Mutations in an antibody Fv modelled against a bacterial D-alanine--poly(phosphoribitol) ligase subunit 2

Target sequence: MADLSAVITGFIRENFIAGRSDVSIDPDESLIESGIMDSTGVLELVEYLESTFDIKVEDEELVPENLETVNNIITFLRAKGVA

Starting Fv: VH: QVQLQESGAELVRPGASVKLSCKASGYTRSIGEFNWVKQRPGQGLEWIGNIDLFLNKINYNQKFKDKATLTVDKSSNTAYIQLSSPTSEDSAVYYCTRRDGYFVYWGQGTTLTVSA VL: DIQLTQSPALMSASPGEKVTMTCSASSSVSDMYWYQQKPRSSPKPWIYLRSNLASGVPARFSGSGSGTSYSLTISSMEAEDAATYYCQQFNSLPSTFGGGTKLELK

A model of the two together, with the target as the first chain:
């Protein structure tokens, strides 16, 4: 698998930022507090992660600690067995 | 198929607290947000606030912060809005909406009439 | 608060005419939602995420825009399109609606 950071950042840019080339994504900054993604956009993110990495995200795992920053998402994916 | 069932029309006296409900069904995930929207006769739409089920946070439009109290009963997937000290200016249709990812579903609205 | 200004507030169109209405935001937003409302009815989702048509919306409708300027276009007016159209943003709290554009059949 290619660099997880690049894959995740690419998805976020294409789906939540489209048309705003001046927006930067800090991997430790909250995607929600920065306004890049709203909390309902988490559902689209999760569908993408499940299909792309062939994993199952349980309902109890849908929490900010797992999904709020790019680095949280990477850590979560590694815990699910994604290299 | 997401469905929102709102409670029936209410006629209340000024000052008599009222609580409206909105039951959601057909969802596959527990996160999302409930929103409440007010529309007075012949007027536009006003967002009152939401309950964010991912962040477990309630957000209010400042205009309604002292008027409305939003709650949710997760076990029944039902959102509530309680209106304190109603006046004639609170007579309106109150819409419940549910945002689930990018989709926004609307209830049929609840008409509240505050008698003179 | 992000204010949404819809223009025009009122317009008329004959069957077959192209209709364009706008929604301008006081600061940049990433997406725009549109609703159609007919008298004595609840608003209906019409366009979501700027340009996607809600289920059942005729193909003559389209949405476009970015940043502070968004529009809803009807390529060829039909009688059933007479309604009030509202825009809404969820980009920042509080979420806000535009004041509406009332489209009448001429």
């Amino acid at each position: 698998m290619a660099d997880l950071s690049a894959v995740i950042t690419g998805f976020i840019r294409e789906n939540f930022i489209a048309g705003r080339s001046d927006v930067s994504i800090d991997p430790d900054e909250s995607l929600i507090e920065s306004g890049i993604m709203d909390s309902t956009g988490v559902l689209e993110l999760v569908e993408y992660l499940e299909s792309t990495f062939d994993i199952k995200v349980e309902d109890e795992e849908l929490v900010p600690e797992n999904l709020e920053t790019v680095n949280n998402i990477i850590t979560f994916l590694r815990a699910k067995g994604v290299a | 198929q997401v469905q929102l069932q709102e409670s029936g029309a209410e006629l209340v006296r000024p000052g008599a607290s009222v609580k409206l409900s909105c039951k959601a069904s057909g969802y596959t995930r527990s996160i999302g947000e409930f929103n409440w929207v007010k529309q007075r006769p012949g007027q536009g739409l006003e967002w009152i606030g939401n309950i964010d089920l991912f962040l477990n946070k309630i957000n209010y439009n400042q205009k309604f912060k002292d008027k409305a109290t939003l709650t949710v009963d997760k076990s029944s997937n039902t959102a509530y809005i309680q209106l304190s000290s109603p006046t004639s200016e609170d007579s309106a249709v109150y819409y419940c909406t549910r945002r689930d990812g990018y989709f926004v579903y609307w209830g049929q609205g609840t008409t509240l009439t505050v008698s003179a | 608060d992000i204010q949404l200004t819809q223009s025009p507030a009122l317009m008329s169109a004959s069957p077959g005419e192209k209709v364009t209405m706008t929604c301008s935001a006081s600061s940049s937003v990433s997406d725009m939602y549109w609703y159609q409302q007919k008298p004595r009815s609840s608003p209906k989702p019409w366009i979501y995420l700027r340009s996607n048509l809600a289920s059942g919306v005729p193909a003559r409708f389209s949405g476009s825009g970015s940043g502070t300027s968004y529009s809803l276009t009807i390529s060829s007016m039909e009688a059933e399109d007479a309604a009030t159209y509202y825009c809404q943003q969820f980009n920042s709290l509080p979420s806000t609606f535009g004041g509406g554009t009332k489209l009448e059949l001429k």

The site comprised helical residues of the target, including Ile32, Ser39, Thr40, Val42, Leu43, Glu44, Glu50 and Asp59, and loop residues such as Asp38, Val57 and Leu62. It combined a hydrophobic patch with several acidic side chains. Binder residues are marked VH or VL and numbered sequentially along each chain; unmarked residues belong to the target.

All structures and effects came from computational prediction, assessed at the interface, and none was measured. Each variant was made from and compared with the parent, the best design up to that point.

(1) VH Ile31Asp + VH Tyr102Lys. VH Ile31, in CDR-H1, packed against Val42, Leu43 and Leu62, while VH Tyr102, in CDR-H3, lay against Glu44 and hydrogen-bonded to it. So edited, the Fv was predicted to bind far less strongly. It could not be placed reliably on the target. Burying a carboxylate in the hydrophobic patch was a plausible cause, as was losing the aromatic ring.

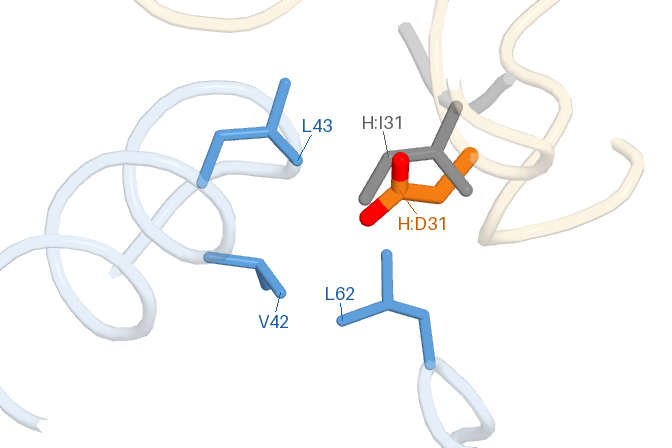
VH Ile31Asp beside Val42, Leu43 and Leu62, with the old side chain gray, the new one orange and target residues blue. Only one of the repeated predictions is pictured each time, with dashes for its possible hydrogen bonds; the text goes by what most predictions agree on, which may be fewer bonds.

(2) VH Arg99His + VH Gly101Leu. In CDR-H3, VH Arg99 formed a salt bridge with Asp38 and both packed against and hydrogen-bonded to Thr40, which also bonded to the VH Gly101 backbone. Introducing the pair gave looser predicted binding. The leucine kept the backbone bond and added packing on Leu43 and Glu44, but the histidine only grazed Thr40. The lost salt bridge may have outweighed the added packing.

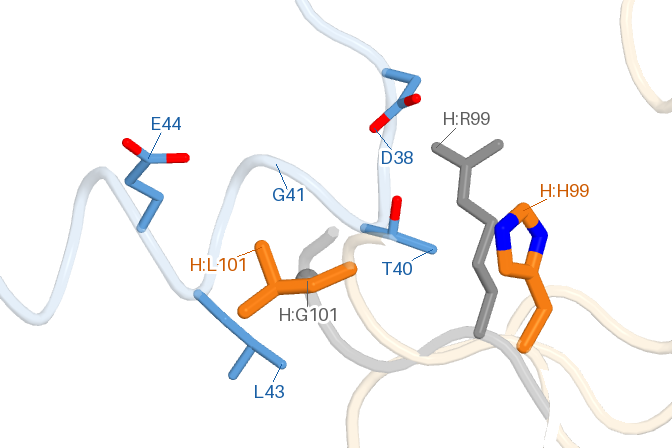
VH Arg99His and VH Gly101Leu near Asp38, Thr40, Leu43 and Glu44.

(3) VH Asp52Thr + VH Tyr102Met. VH Asp52, in CDR-H2, hydrogen-bonded to Ser39, and VH Tyr102 engaged Glu44. With both mutations installed, the Fv proved a far inferior binder in the model. No dependable binding geometry emerged. Threonine may have been a poor substitute for the carboxylate, and methionine lacked the tyrosine hydroxyl, but their effects were not separated.

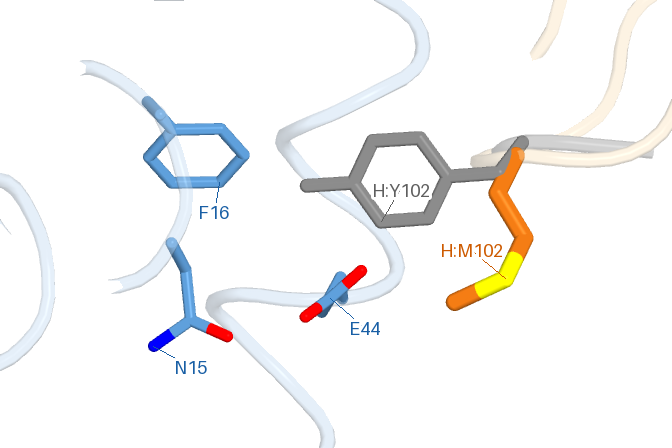
VH Tyr102Met, overlaid on the parent's pose, near Asn15, Phe16 and Glu44.

(4) VH Glu33Arg + VL Phe90Tyr. VH Glu33, in CDR-H1, rested on Thr40, whereas VL Phe90, in CDR-L3, had no persistent target contact. In terms of predicted binding, the variant was far inferior to the parent. The arginine still packed on Thr40 and added a hydrogen bond to Ser39, and the tyrosine stayed off the target. VH Arg29 now lay near the like-charged Lys56, but the contacts offered no convincing explanation for so large a loss.

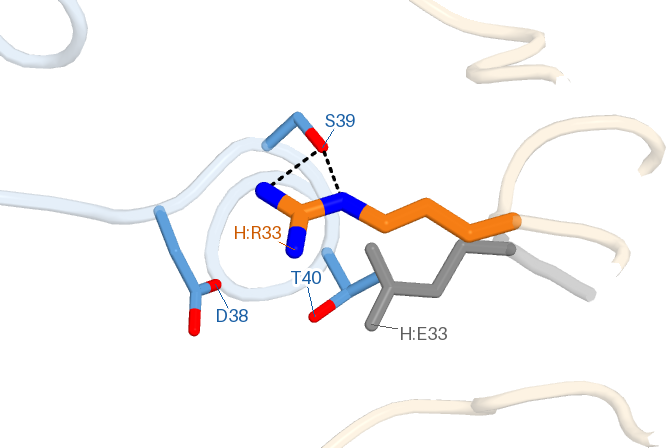
VH Glu33Arg beside Asp38, Ser39 and Thr40.

(5) VH Gly32Leu + VL Phe90Leu. VH Gly32 only brushed Thr40, and VL Phe90 did not engage the target. Edited in this way, the Fv was expected to bind less strongly. VH Leu32 packed on Val42 and Leu43, while neighbouring VH Ile31 lost Val42 and Leu62, suggesting that the added bulk displaced existing packing. VL Leu90 made no lasting contact, although an effect within the Fv could not be excluded.

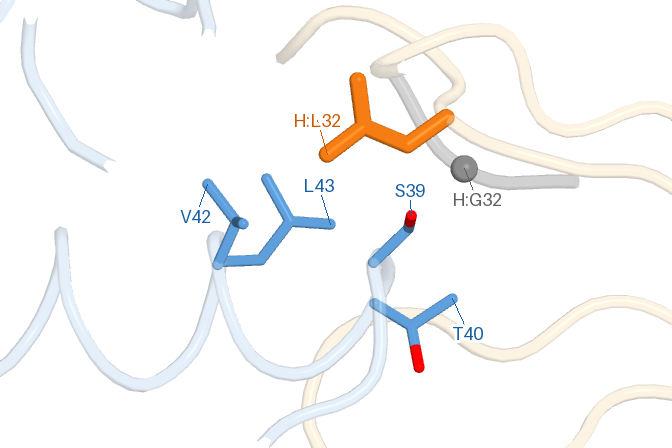
VH Gly32Leu beside Ser39, Thr40, Val42 and Leu43.

(6) VH Glu33Gln + VH Asp100Tyr. VH Glu33 packed on Thr40, and VH Asp100, in CDR-H3, scarcely reached Leu43. Introducing the pair gave tighter predicted binding, and this variant became the parent. The glutamine retained Thr40 and the tyrosine packed on Leu43, which VH Arg29 no longer contacted. Removing two negative charges opposite an acidic target, and covering a leucine with an aromatic ring, could both have helped.

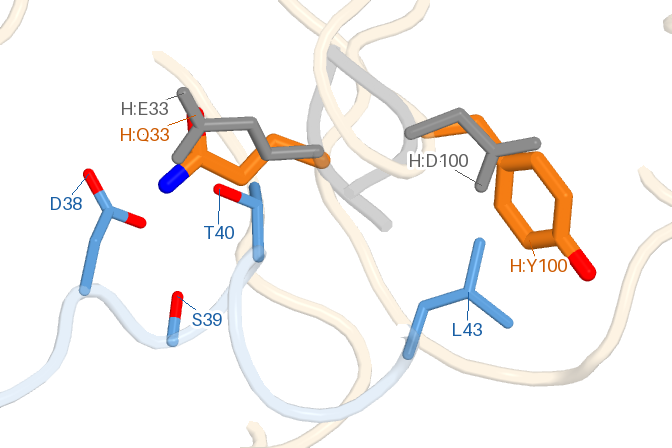
VH Glu33Gln and VH Asp100Tyr near Asp38, Ser39, Thr40 and Leu43.

(7) VH Phe54Ile + VH Tyr102Thr. VH Phe54, in CDR-H2, sat among Ile32, Val42, Leu62, Val63, Pro64 and Leu67, and VH Tyr102 lay against Glu44. With these mutations installed, the Fv was modelled as a far inferior binder. Its position on the target became uncertain. Both rings had given way to smaller, branched side chains, which probably could not cover the same surfaces.

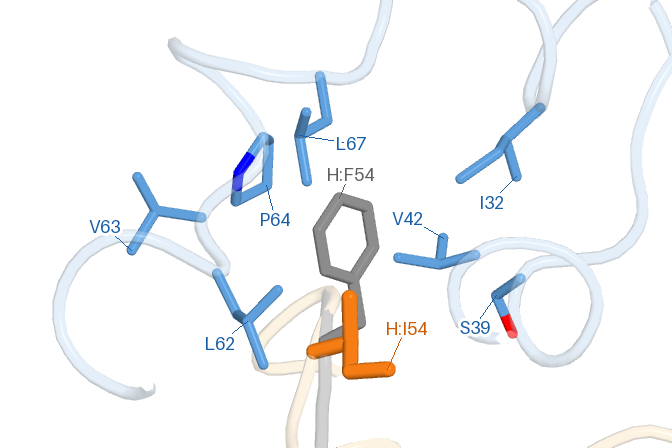
VH Phe54Ile, overlaid on the parent's pose, among Ile32, Val42, Leu62, Val63, Pro64 and Leu67.

(8) VH Ser30Pro. In the current parent, this CDR-H1 serine made only marginal contact with Asp59 and Leu62. In predicted binding, the mutation made the Fv superior to the parent, and it was carried forward. The proline packed on both residues, and VH Tyr27 gained a hydrogen bond to Asp59. Its ring may have held the loop in a suitable conformation while supplying a compact nonpolar surface.

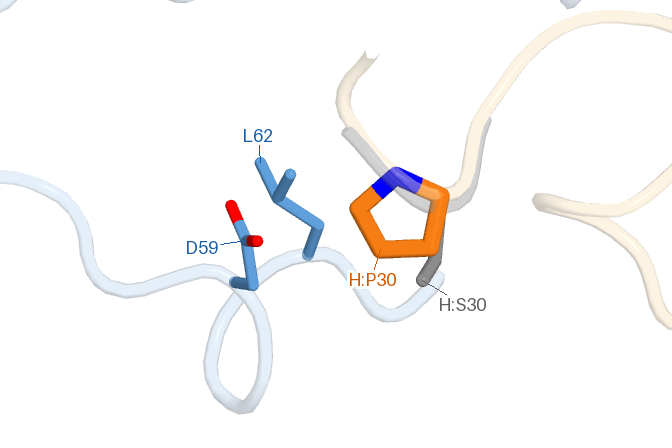
VH Ser30Pro beside Asp59 and Leu62.

(9) VH Pro30Tyr + VH Tyr100Pro. VH Pro30 packed on Asp59 and Leu62, and VH Tyr100 on Leu43. With this edit, the Fv was predicted to bind much less strongly. VH Tyr30 found no stable contact, VH Pro100 only skimmed Thr40 and Leu43, and the bond from VH Tyr27 to Asp59 disappeared. Poorer packing in both loops probably accounted for the decline.

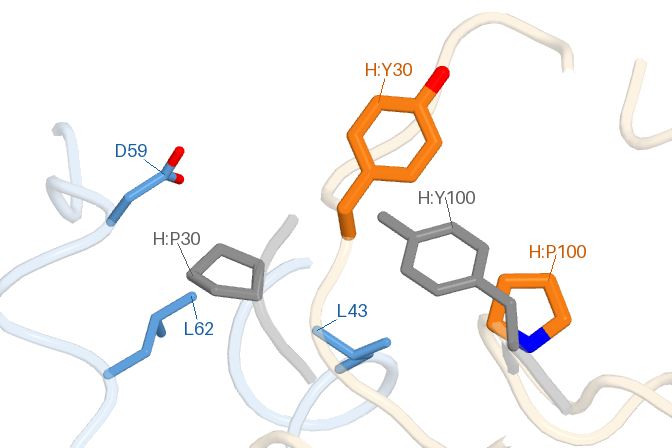
VH Pro30Tyr and VH Tyr100Pro near Leu43, Asp59 and Leu62.

(10) VH Tyr27Asn + VH Leu55Phe. VH Tyr27, in CDR-H1, hydrogen-bonded to Asp59, and VH Leu55, in CDR-H2, packed on Ile32 and Ser39. Introducing these mutations loosened the computed binding. The asparagine lost touch with the target, whereas the phenylalanine kept both contacts and added Pro64; VH Gln33 also bonded to Ser39. The ring at VH position 27 may have supported its loop, or the larger residue at VH position 55 may have fitted less well.

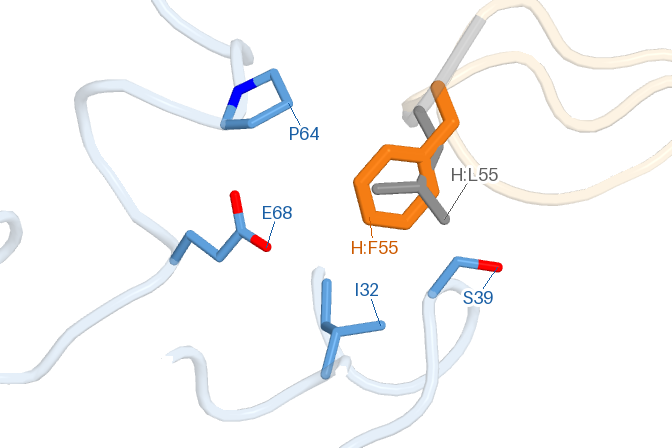
VH Leu55Phe near Ile32, Ser39, Pro64 and Glu68.

(11) VH Phe54Gln + VH Gly101Arg. VH Phe54 occupied the hydrophobic pocket between Ile32 and Leu62, and VH Gly101 lightly touched Thr40 and Leu43. With the pair installed, the Fv proved far inferior in predicted binding. No trustworthy complex was obtained. A polar amide was unlikely to suit the pocket, and arginine may have crowded the helix facing the glycine.

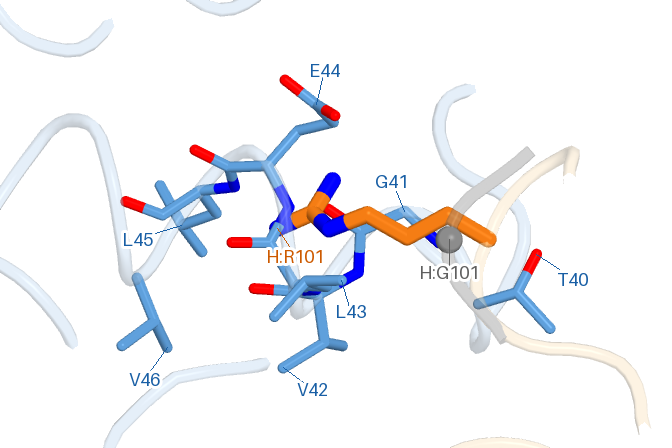
VH Gly101Arg, overlaid on the parent's pose, near Thr40, Gly41, Leu43 and Glu44.

(12) VH Arg29Asp. This CDR-H1 arginine formed salt bridges with Glu50 and Asp59, hydrogen-bonded to the Val57 backbone and packed on Leu62, while lying close to Lys56. In terms of modelled binding, the mutation left the Fv far inferior to the parent. The variant could not be positioned with confidence. This single change identified the arginine as a likely anchor, since aspartate would replace attraction to two carboxylates with repulsion.

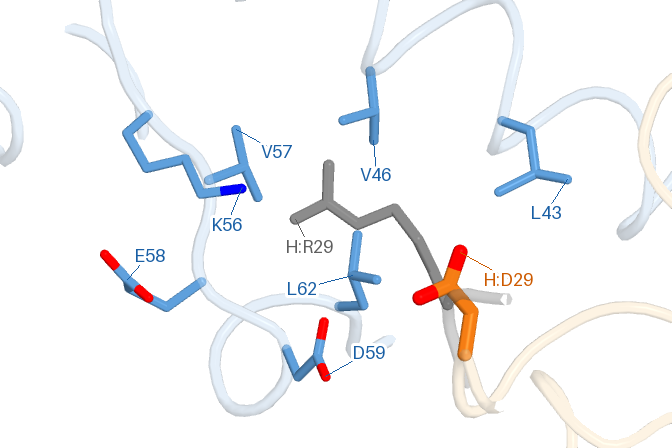
VH Arg29Asp near Lys56, Val57, Asp59 and Leu62.

(13) VH Arg29Tyr + VH Phe54Leu. VH Arg29 bridged Glu50 and Asp59, and VH Phe54 filled the hydrophobic pocket. So edited, the Fv was expected to bind far less strongly. Its placement was again unreliable. Tyrosine could not form the salt bridges, and leucine, although hydrophobic, may have underfilled the pocket; either could have been responsible.

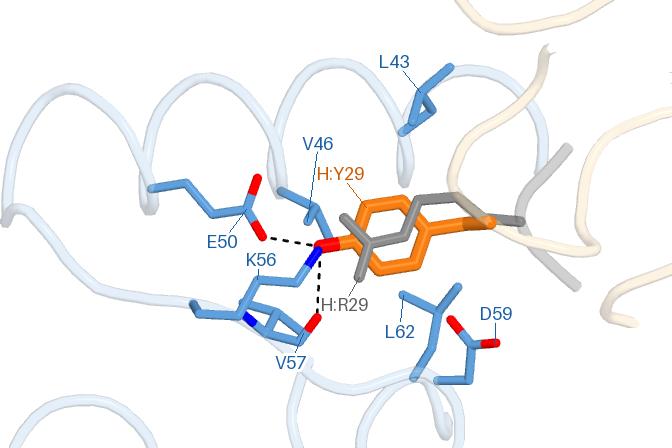
VH Arg29Tyr near Glu50, Val57, Asp59 and Leu62.

(14) VH Pro30Ser + VH Tyr100Asp. These reversions replaced the proline packed on Asp59 and Leu62 and the tyrosine packed on Leu43. Introducing them gave much looser predicted binding. The serine hydrogen-bonded to Asp59 through side chain and backbone, while VH Tyr27 lost its bond and the aspartate hardly reached Leu43. VH Arg29 regained Leu43, and VH Gln33 and VH Phe54 picked up Ser39. These gains apparently did not offset the lost packing and restored negative charge.

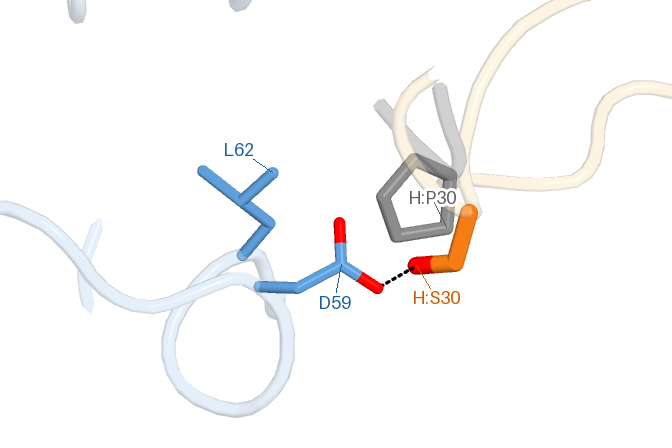
VH Pro30Ser beside Asp59 and Leu62.

(15) VH Pro30Tyr + VH Leu55Glu. VH Pro30 lay against Asp59 and Leu62, and VH Leu55 against Ile32 and Ser39. With both mutations installed, the Fv was an inferior binder by prediction. The tyrosine again failed to engage the target, and VH Tyr27 lost its bond to Asp59. The glutamate kept Ile32 but approached Glu68, so charge repulsion may have compounded the loss of the proline.

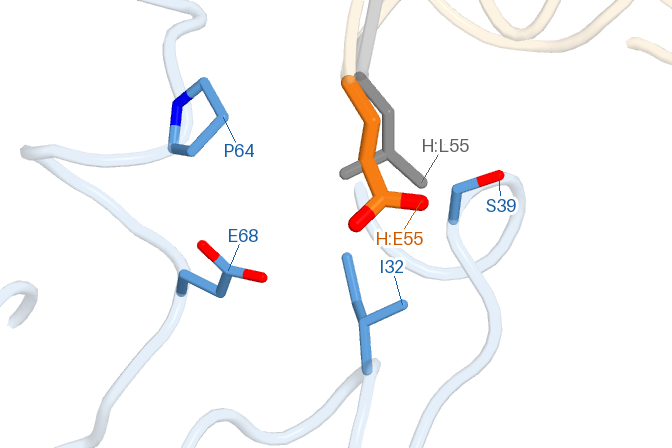
VH Leu55Glu near Ile32, Ser39, Pro64 and Glu68.

(16) VH Phe54Tyr + VH Arg99Gln. VH Phe54 sat in its pocket, and VH Arg99 engaged Asp38 and Thr40. In computed binding, the variant was inferior to the parent. The tyrosine kept the pocket contacts except Leu67, but VH Gln99 had no steady partner, and VH Gln33 exchanged packing on Thr40 for a hydrogen bond to Ser39. As in variant 2, the missing salt bridge was a likely contributor, although the added hydroxyl may also have been costly.

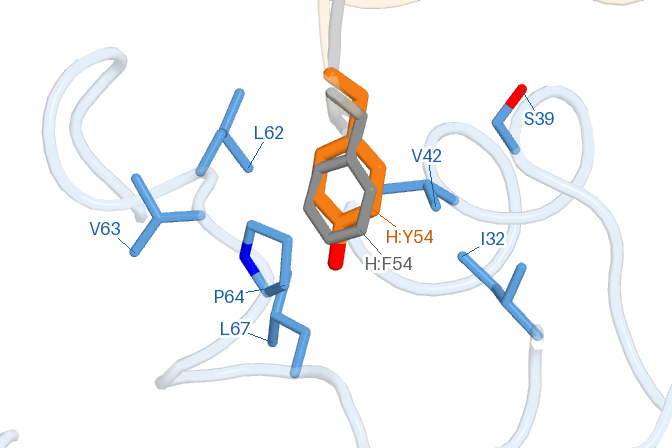
VH Phe54Tyr among Ile32, Val42, Leu62, Val63, Pro64 and Leu67.

(17) VL Asp31Ser. This CDR-L1 aspartate had no sustained contact with the target. With this edit, the Fv was predicted to bind about as strongly, and the parent was retained. The serine also made no contact, suggesting that the position was too remote for its charge to matter.

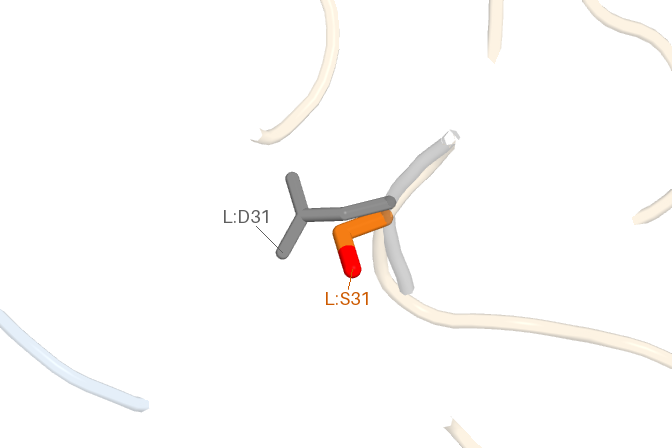
VL Asp31Ser, with no target residue close enough to be drawn.

(18) VH Tyr27Phe + VL Ser51Pro. VH Tyr27 hydrogen-bonded to Asp59, whereas VL Ser51, in CDR-L2, did not engage the target. Introducing the pair gave tighter predicted binding, and both mutations were kept. Neither new residue made steady contact; VH Gln33 gained a hydrogen bond to Ser39, and VH Pro30 lost Leu62. The tyrosine's hydrogen bond thus appeared dispensable, but the contacts did not explain the gain or assign it to either mutation.

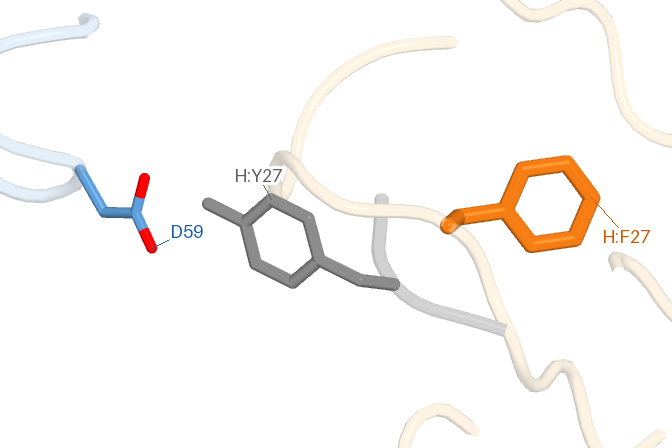
VH Tyr27Phe near Asp59.

Variant 18 was the best design overall, carrying VH Tyr27Phe + VH Ser30Pro + VH Glu33Gln + VH Asp100Tyr + VL Ser51Pro. Its interface was modelled with confidence, and its predicted binding was far better than that of the starting Fv.

Final Fv: VH: QVQLQESGAELVRPGASVKLSCKASGFTRPIGQFNWVKQRPGQGLEWIGNIDLFLNKINYNQKFKDKATLTVDKSSNTAYIQLSSPTSEDSAVYYCTRRYGYFVYWGQGTTLTVSA VL: DIQLTQSPALMSASPGEKVTMTCSASSSVSDMYWYQQKPRSSPKPWIYLRPNLASGVPARFSGSGSGTSYSLTISSMEAEDAATYYCQQFNSLPSTFGGGTKLELK

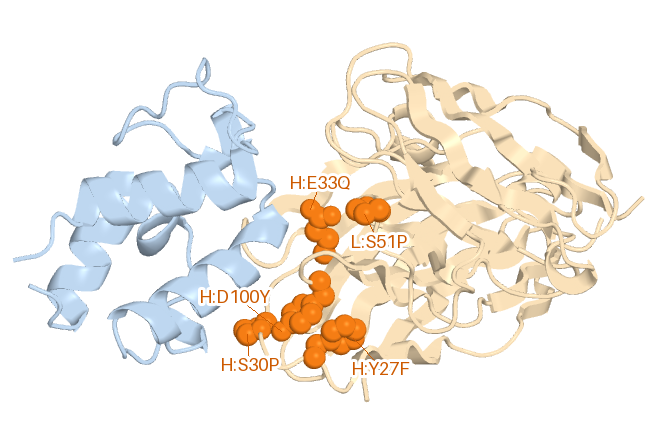
The final complex, with the target pale blue, the binder pale orange and side chains differing from the start as orange spheres.

The predictions favored an interface carried by the three VH loops, with positive charges facing the target's carboxylates: VH Arg29 at Glu50 and Asp59, and VH Arg99 at Asp38. On the hydrophobic patch they favored an aromatic ring at VH Phe54, aliphatic side chains at VH Ile31 and VH Leu55, a compact VH Pro30 against Asp59, and VH Tyr100 over Leu43. Around Ser39, Thr40 and Glu44, the preferred polar partners were VH Gln33, VH Asp52 and VH Tyr102. Only the arginine at VH position 29 and the proline at VH position 30 were supported by single mutations; the other preferences rested on pairs.

The predictions disfavored removing either arginine, introducing carboxylates at VH positions 29, 31, 55 or 100, replacing the rings at VH positions 54 and 102 with non-aromatic side chains, and adding bulk at VH Gly32 or VH Gly101. Extra contacts were not enough when the same variant disturbed existing packing or salt bridges.